# Shaping a minibinder for a fungal CFEM domain-containing protein

A tyrosine on one of the target's strands lies at the heart of this binding site, its ring lodged against a binder helix. The target is an extracellular membrane CFEM domain-containing protein from the sordariomyceta fungi, and the sequence used may be just one domain of it.

Target sequence: MKFLFVLLLTASTAYGCGDNAYRCKHPDKSVNDMWKVTHRICDELKEDDCYCSHWAEYYCDPSGDNINEFKRRCNNEGENWYWSEC

Starting minibinder, 87 residues: MMSLEERKQLAIKTQMEKMGKDEEYSKKFAEDNAFLFEAMYEYLKENPEVSPEEFLAQFFTNMEKGINPPVEVLKKLKKKMMERAEQ

Co-folded model of the target and the binder:
């Protein structure tokens, strides 16, 4: 009898976004500059990033109270910054 | 083997011809997602058995279906984005 061996993945996380993924946007910033903001806020909240296949971009995947906190911090990053969903 | 620029042009053509997007949209998508195309280019170099034309057609089809490209492409993309975030 053979058993399927499960490979242990020490730091691997799911890459795909679920239904509640967000990023920070600014109409005059580059994709890289917007990612820096999204990533920083996501990391400060200790949340995971995810790949949004619909927009071909990495988003933040916050949970619980951090959903609204992520959105608030996007909006407060500066003038013309706002949050957007996957 | 196609160059990176030739593969970008192939992606624009594929998006127009197979996905029904206009040229302005397809060119803007290629410009906005340069790191993604660099990651896909590196993946295709490491996997020469994979046809660039078939890969790109499947990528755009899967994108509309919400299906991710190979994890190796996503890892390369994330690495490129993280390197730029540190600058």

All structures and outcomes here are computed predictions, so experiments might show different effects on binding.

That central tyrosine is Tyr58. The binder's helix 5 runs across it and the target's Tyr15, Trp35 and Tyr51, while helix 2 meets the target's Val31 and Ala56. Every replacement is made in the binder, and each variant is built on and compared with the working design, the best one so far.

## 1. Glutamine in place of Met81

Met81, in helix 5, rests against the target's Trp35 and Tyr58. With glutamine here the variant ranks worse, and methionine stays. No reliable binding pose emerges. Glutamine has a similar reach, but its polar amide is probably less suited to these aromatic rings than a nonpolar thioether.

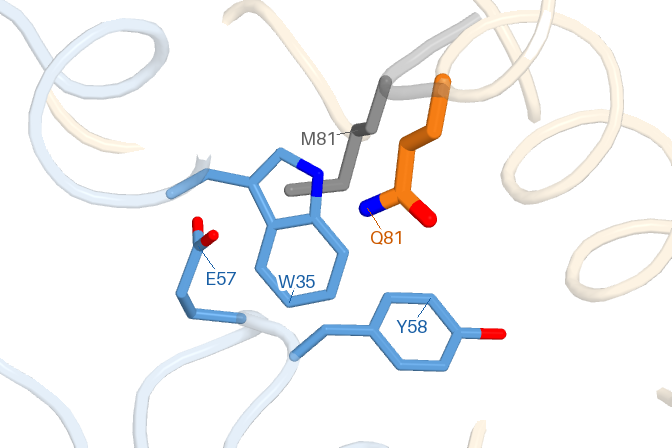
Glutamine (orange) in place of Met81 (gray), laid onto the earlier design's pose, with the target's Trp35, Glu57 and Tyr58 in blue. Throughout, dashed lines are the polar contacts of just the one model drawn; some don't hold up in repeat predictions, and the text doesn't count them.

## 2. Glutamine in place of both Met63 and Met81

Met63, in helix 4, only grazes the target's Ser53 and His54, while Met81 lies on its Trp35 and Tyr58. Changing both to glutamine gives a predicted loss, and neither replacement is kept. The variant's placement is uncertain. Since Gln81 is unfavorable alone, this result says little about position 63.

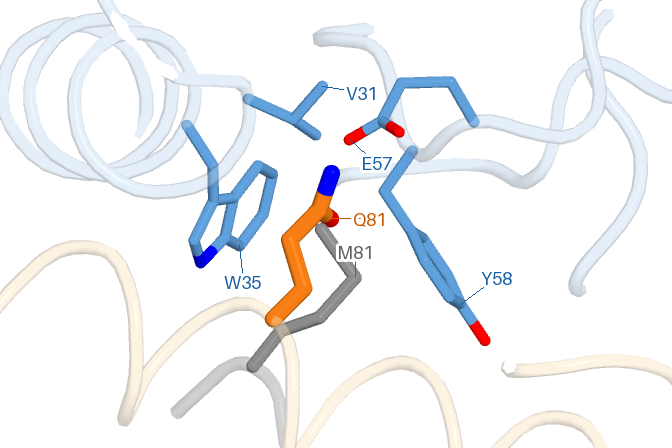
Glutamine in place of Met81, overlaid on the earlier pose near the target's Val31, Trp35, Glu57 and Tyr58.

## 3. Proline in place of Asn68, glutamine in place of Met81

The loop residue Asn68 makes light contact with the target's Tyr15, Gly16, Tyr51 and Ser53. Its replacement comes with the same change at Met81, over the target's Trp35 and Tyr58. The pair is inferior by the score and is set aside, with no dependable pose to inspect. Proline can stiffen a loop, but any such benefit appears too small to offset Gln81.

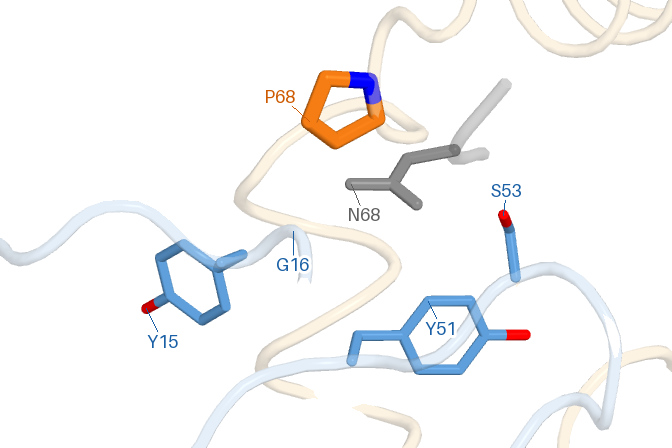
Proline in place of Asn68, overlaid on the earlier pose near the target's Tyr15, Gly16, Tyr51 and Ser53.

## 4. Glutamate in place of Arg84

Near the end of helix 5, Arg84 leans on the target's Asn32. Reversing its charge with glutamate makes a poorer predicted binder, so the working design stands. The new contacts cannot be read with confidence. Glutamate may give up the Asn32 contact without finding another in this setting.

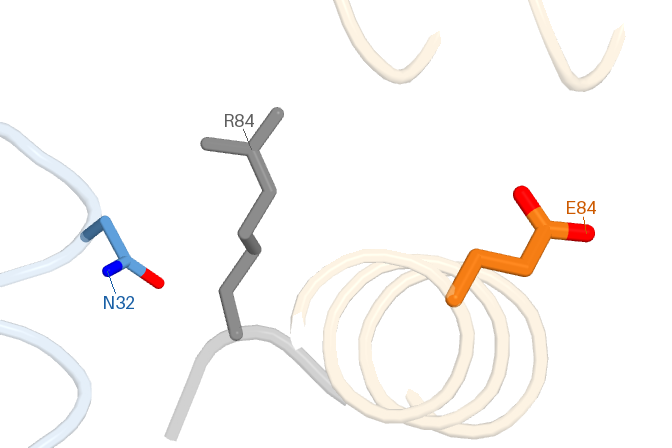
Glutamate in place of Arg84, overlaid on the earlier pose beside the target's Asn32.

## 5. Glutamate in place of Lys75

Lys75, also in helix 5, lies against the target's Tyr15. This charge reversal leaves the ranking essentially unchanged and is not carried forward. Glu75 forms a hydrogen bond to Tyr15, and elsewhere the binder's Met63 settles against the target's Ala56. Tyrosine offers both a ring for packing and a polar hydroxyl, so one kind of contact may simply stand in for the other.

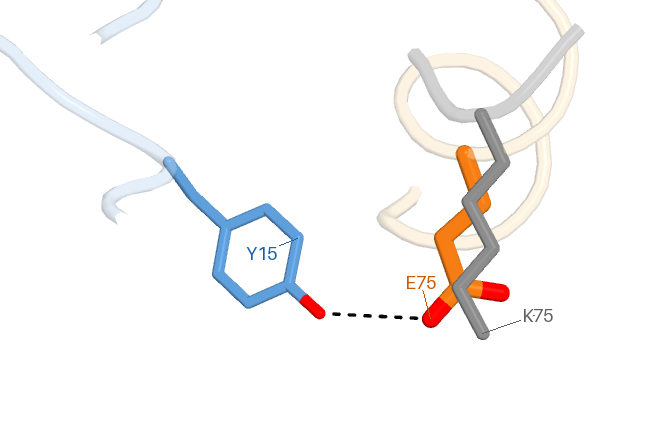
Glutamate in place of Lys75, with the target's Tyr15.

## 6. Serine in place of Ile67

Ile67 sits in the loop before helix 5 and just brushes the target's Ser53. The serine variant ranks worse, and isoleucine is retained. No trustworthy pose results, and so faint an original contact hardly explains the loss. Isoleucine may instead support the loop, where neighboring Gly66 makes a backbone hydrogen bond to Ser53.

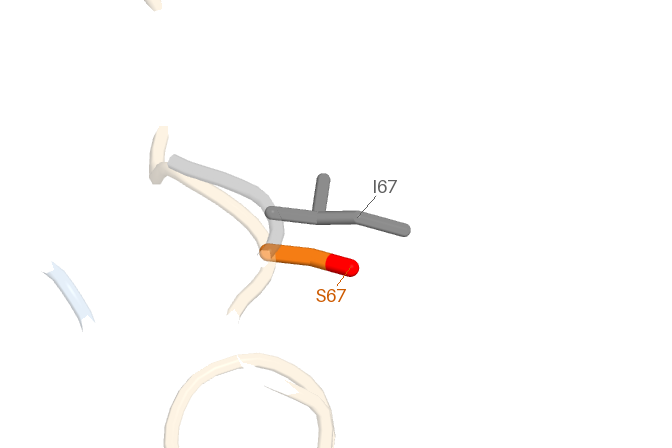
Serine in place of Ile67, with no target residue close enough to be drawn.

## 7. Aspartate in place of Ala85

Ala85, in helix 5, lies just within reach of the target's Trp35 and Lys36. Aspartate brings a predicted loss and is dropped. Although it might be expected to pair with the lysine, the complex is too uncertain to show this. A charged group may be harder to accommodate beside the tryptophan than a small methyl.

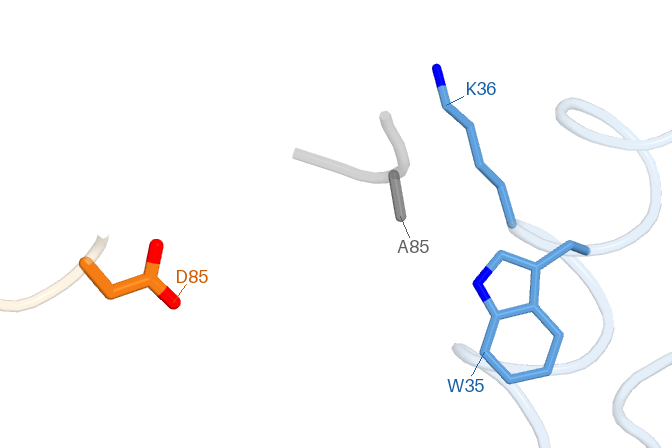
Aspartate in place of Ala85, overlaid on the earlier pose near the target's Trp35 and Lys36.

## 8. Proline in place of Arg84

This replacement again removes the arginine that touches the target's Asn32. By the score the variant is inferior, and the starting sequence remains the working design. No clear binding arrangement is predicted. Proline lacks the backbone NH used in helical hydrogen bonds, so it may distort the end of helix 5 as well as forfeit the contact.

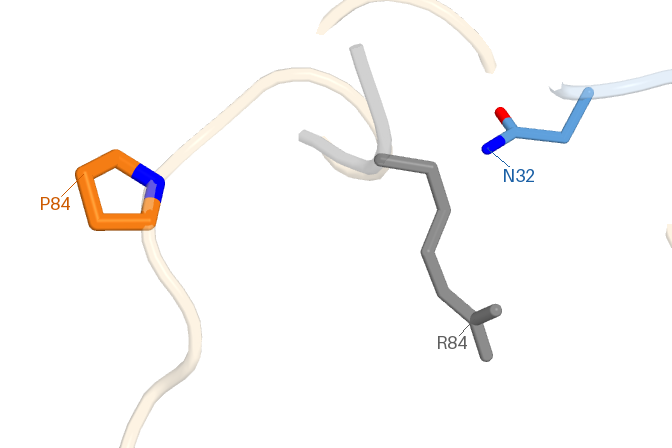
Proline in place of Arg84, overlaid on the earlier pose beside the target's Asn32.

## 9. Histidine in place of Asn33

Asn33, in the loop after helix 2, only skims the target's Trp55 and Ala56. Histidine produces a large predicted gain, and this variant becomes the working design.

His33 packs against Ala56 and forms hydrogen bonds to the target's Glu57 and the backbone of Trp55. The binder's Met63 also comes to rest on Ala56, although that contact accompanies no gain in variant 5. The likelier explanation is the imidazole ring, which reaches farther than asparagine and combines a flat packing surface with hydrogen-bonding nitrogens.

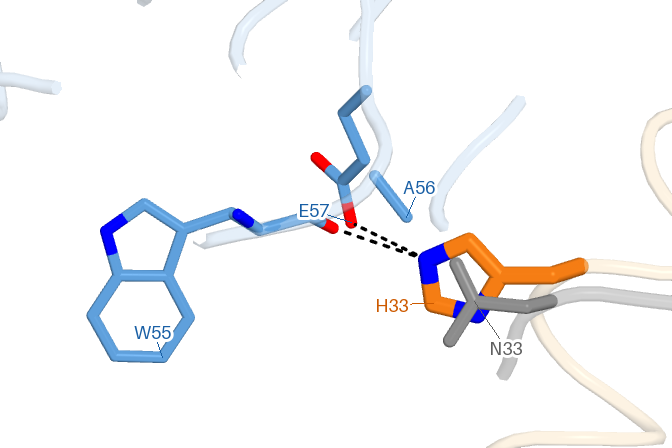
Histidine in place of Asn33, with the target's Trp55, Ala56 and Glu57.

## 10. Aspartate in place of Arg84

With His33 installed, Arg84 still rests on the target's Asn32. The aspartate variant is a better predicted binder, and Asp84 joins the working design.

The new carboxylate forms a salt bridge with the target's Lys36, plausibly providing attraction where arginine presents a like charge. Yet glutamate ranks worse in variant 4, so charge alone is not a sufficient explanation. The shorter side chain may position its charge better, or His33 may steady the complex enough for the bridge to form. Because the two acids are tested on different backgrounds, these possibilities cannot be separated.

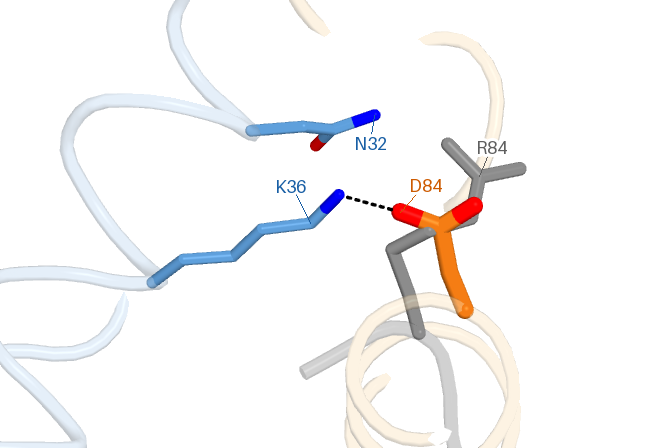
Aspartate in place of Arg84, with the target's Asn32 and Lys36.

## 11. Isoleucine in place of Glu64

Glu64, in helix 4, has no persistent contact with the target. With isoleucine here the variant ranks far worse and is not adopted. Its pose is unreliable, and direct contacts offer no explanation for the loss.

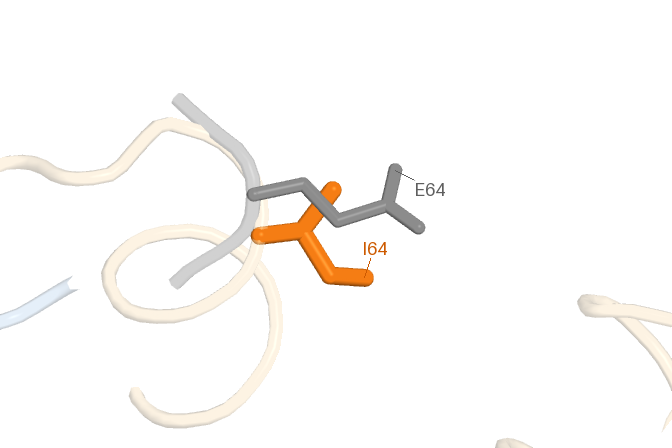
Isoleucine in place of Glu64, overlaid on the earlier pose, with no target residue near enough to be drawn.

## 12. Tryptophan in place of Asp32

Asp32, in helix 2, sits against the target's Val31. A large predicted loss follows its replacement by tryptophan, so aspartate stays. The binder can no longer be placed with confidence. A hydrophobic ring might seem a natural partner for valine, but the indole may be too bulky for the available space.

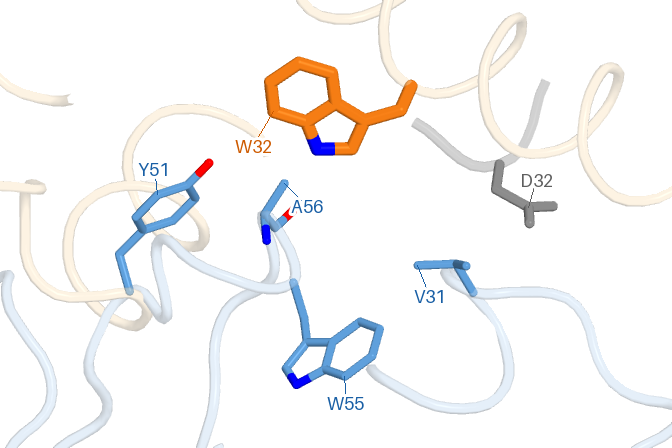
Tryptophan in place of Asp32, overlaid on the earlier pose near the target's Val31, Tyr51, Trp55 and Ala56.

## 13. Valine in place of Lys78

Lys78, in helix 5, makes a salt bridge with the target's Asp49 and lies along its Tyr58. Valine gives a far poorer predicted binder, and lysine is kept. There is no secure pose to examine, but valine has neither the charge for Asp49 nor the long hydrocarbon stem that suits Tyr58. Its branching near the backbone may also weaken the helix.

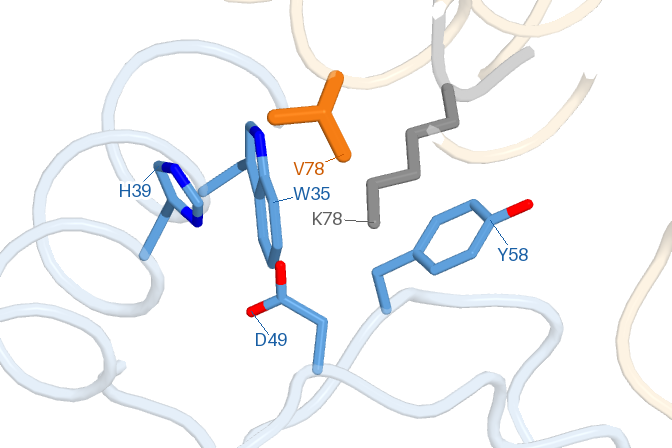
Valine in place of Lys78, with the target's Trp35, His39, Asp49 and Tyr58.

## 14. Tyrosine in place of His33

In the current working design, His33 is modelled against the target's Ala56, without the hydrogen bonds seen in variant 9. The tyrosine variant is far inferior by the score, and histidine remains.

Tyr33 nevertheless contacts the target's Val31 and Ala56 and hydrogen bonds to the backbone of Trp55, so the contacts do not readily explain the loss. The larger ring may strain the loop or be less able to engage the target's Glu57.

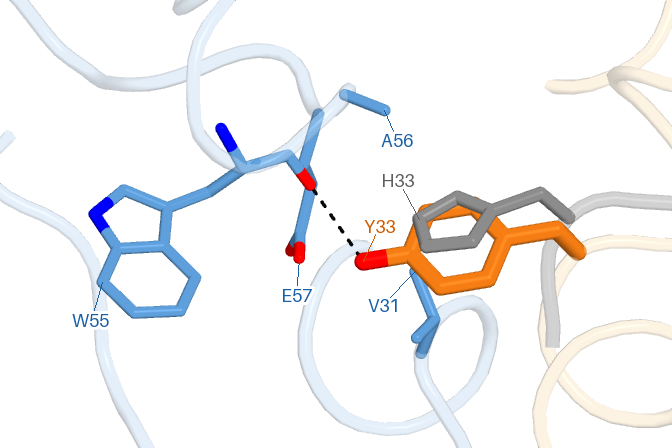
Tyrosine in place of His33, with the target's Val31, Trp55, Ala56 and Glu57.

## 15. Tyrosine in place of Phe29, asparagine in place of Asp32

In helix 2, Phe29 covers the target's Ala56 and Asp32 meets its Val31. Together the replacements rank far worse, and both are discarded. The prediction yields no convincing pose. An added hydroxyl at position 29 could be costly to bury, or the charge at position 32 could matter, but neither replacement is tested alone.

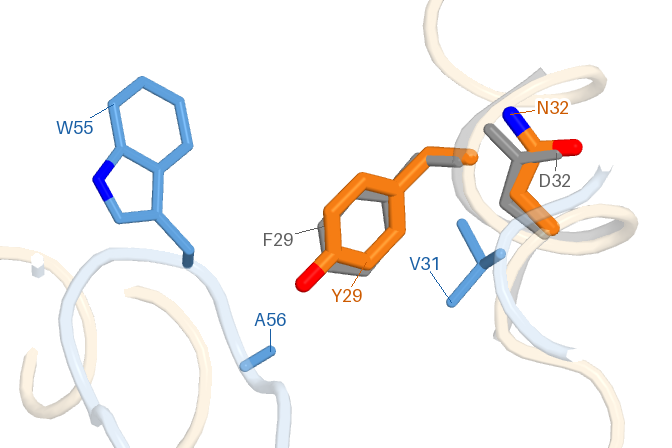
Asparagine in place of Asp32 and tyrosine in place of Phe29, overlaid on the earlier pose near the target's Val31, Trp55 and Ala56.

## 16. Arginine in place of Phe29

Here only the ring lying on the target's Ala56 is exchanged. The outcome is a large predicted loss, and Phe29 stays. Arg29 makes only glancing contact with the target's His54, Trp55 and Ala56. A flexible, charged side chain probably cannot cover the alanine methyl as a flat, nonpolar ring does.

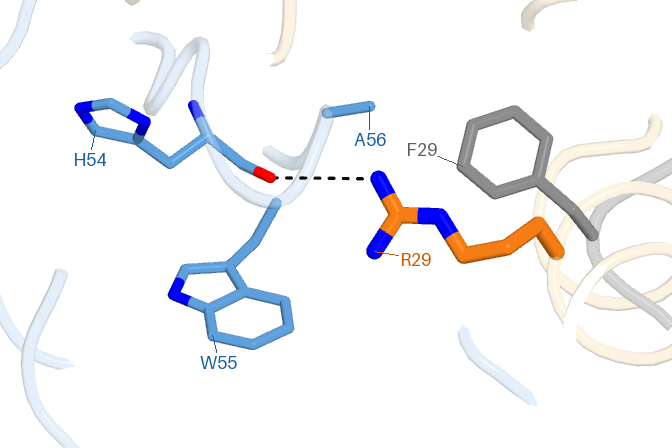
Arginine in place of Phe29, with the target's His54, Trp55 and Ala56.

## 17. Phenylalanine in place of Arg7, isoleucine in place of Glu64

Neither Arg7, in helix 1, nor Glu64, in helix 4, touches the target consistently. The double variant ranks better, and both replacements enter the working design.

Phe7 still has no lasting target contact, while Ile64 brushes the target's His54. Elsewhere, the binder's His33 regains its hydrogen bond to the target's Glu57, and the binder's Asn68 loses one to the target's Ser53. Since Ile64 alone ranks far worse, its effect appears to depend on Phe7. The two may alter packing within the binder, but the interface contacts do not establish this, and Phe7 is not tested alone.

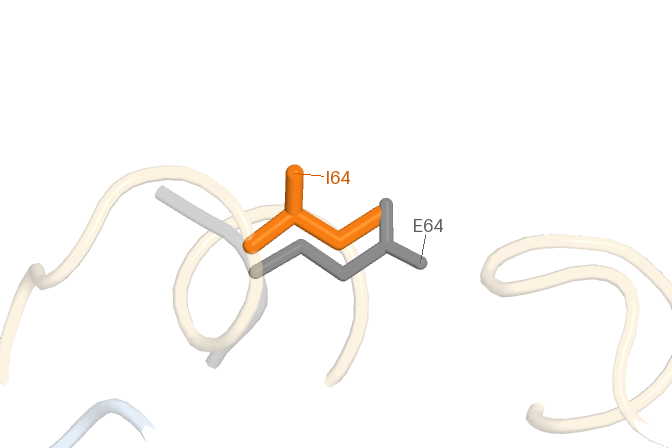
Isoleucine in place of Glu64, with no target residue close enough to be drawn.

## What the target wants from a binder

Variant 17 is the best overall and ranks far better than the start, with a confidently predicted interface. It carries Phe7, His33, Ile64 and Asp84.

Final sequence: MMSLEEFKQLAIKTQMEKMGKDEEYSKKFAEDHAFLFEAMYEYLKENPEVSPEEFLAQFFTNMIKGINPPVEVLKKLKKKMMEDAEQ

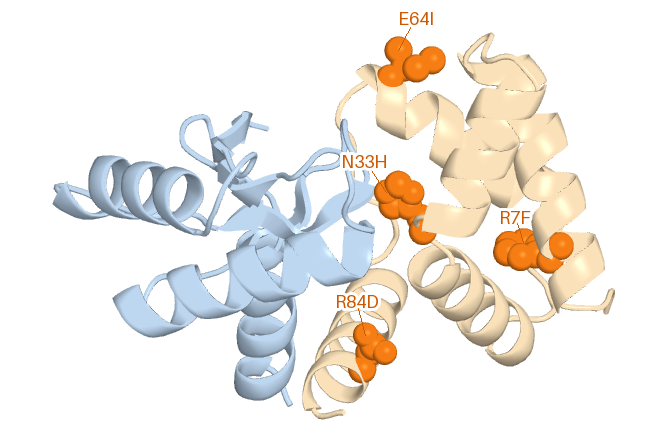
The whole final complex, with the target pale blue, the binder pale orange and the side chains that differ from the start as orange spheres.

The predictions favor a largely nonpolar binder face over the target's aromatic residues. Pro69, Val71, Leu74 and Leu77 cover the patch formed by the target's Tyr15, Tyr51 and Tyr58, and Met82 meets its Trp35 and His39, although none of these binder positions is varied here. At position 81, over Trp35 and Tyr58, methionine is preferred to glutamine. Complementary charges flank this face, with Lys78 paired to the target's Asp49 and Asp84 to its Lys36. Position 75 accepts lysine or glutamate.

Around the target's Val31, Ala56 and Glu57, the predictions favor phenylalanine at binder position 29, aspartate at 32 and especially histidine at 33, whose compact ring can both pack and hydrogen bond. The binder's Met63 and Gly66 add backbone hydrogen bonds to the target's His54 and Ser53, respectively.

The replacements to avoid, on these predictions, are arginine at 29, tryptophan at 32, tyrosine at 33, serine at 67, valine at 78, glutamine at 81, proline at 84 and aspartate at 85, along with Tyr29 and Asn32 in combination. Glutamate at 84 is disfavored at least on the starting background, and isoleucine at 64 is favored only in the company of Phe7.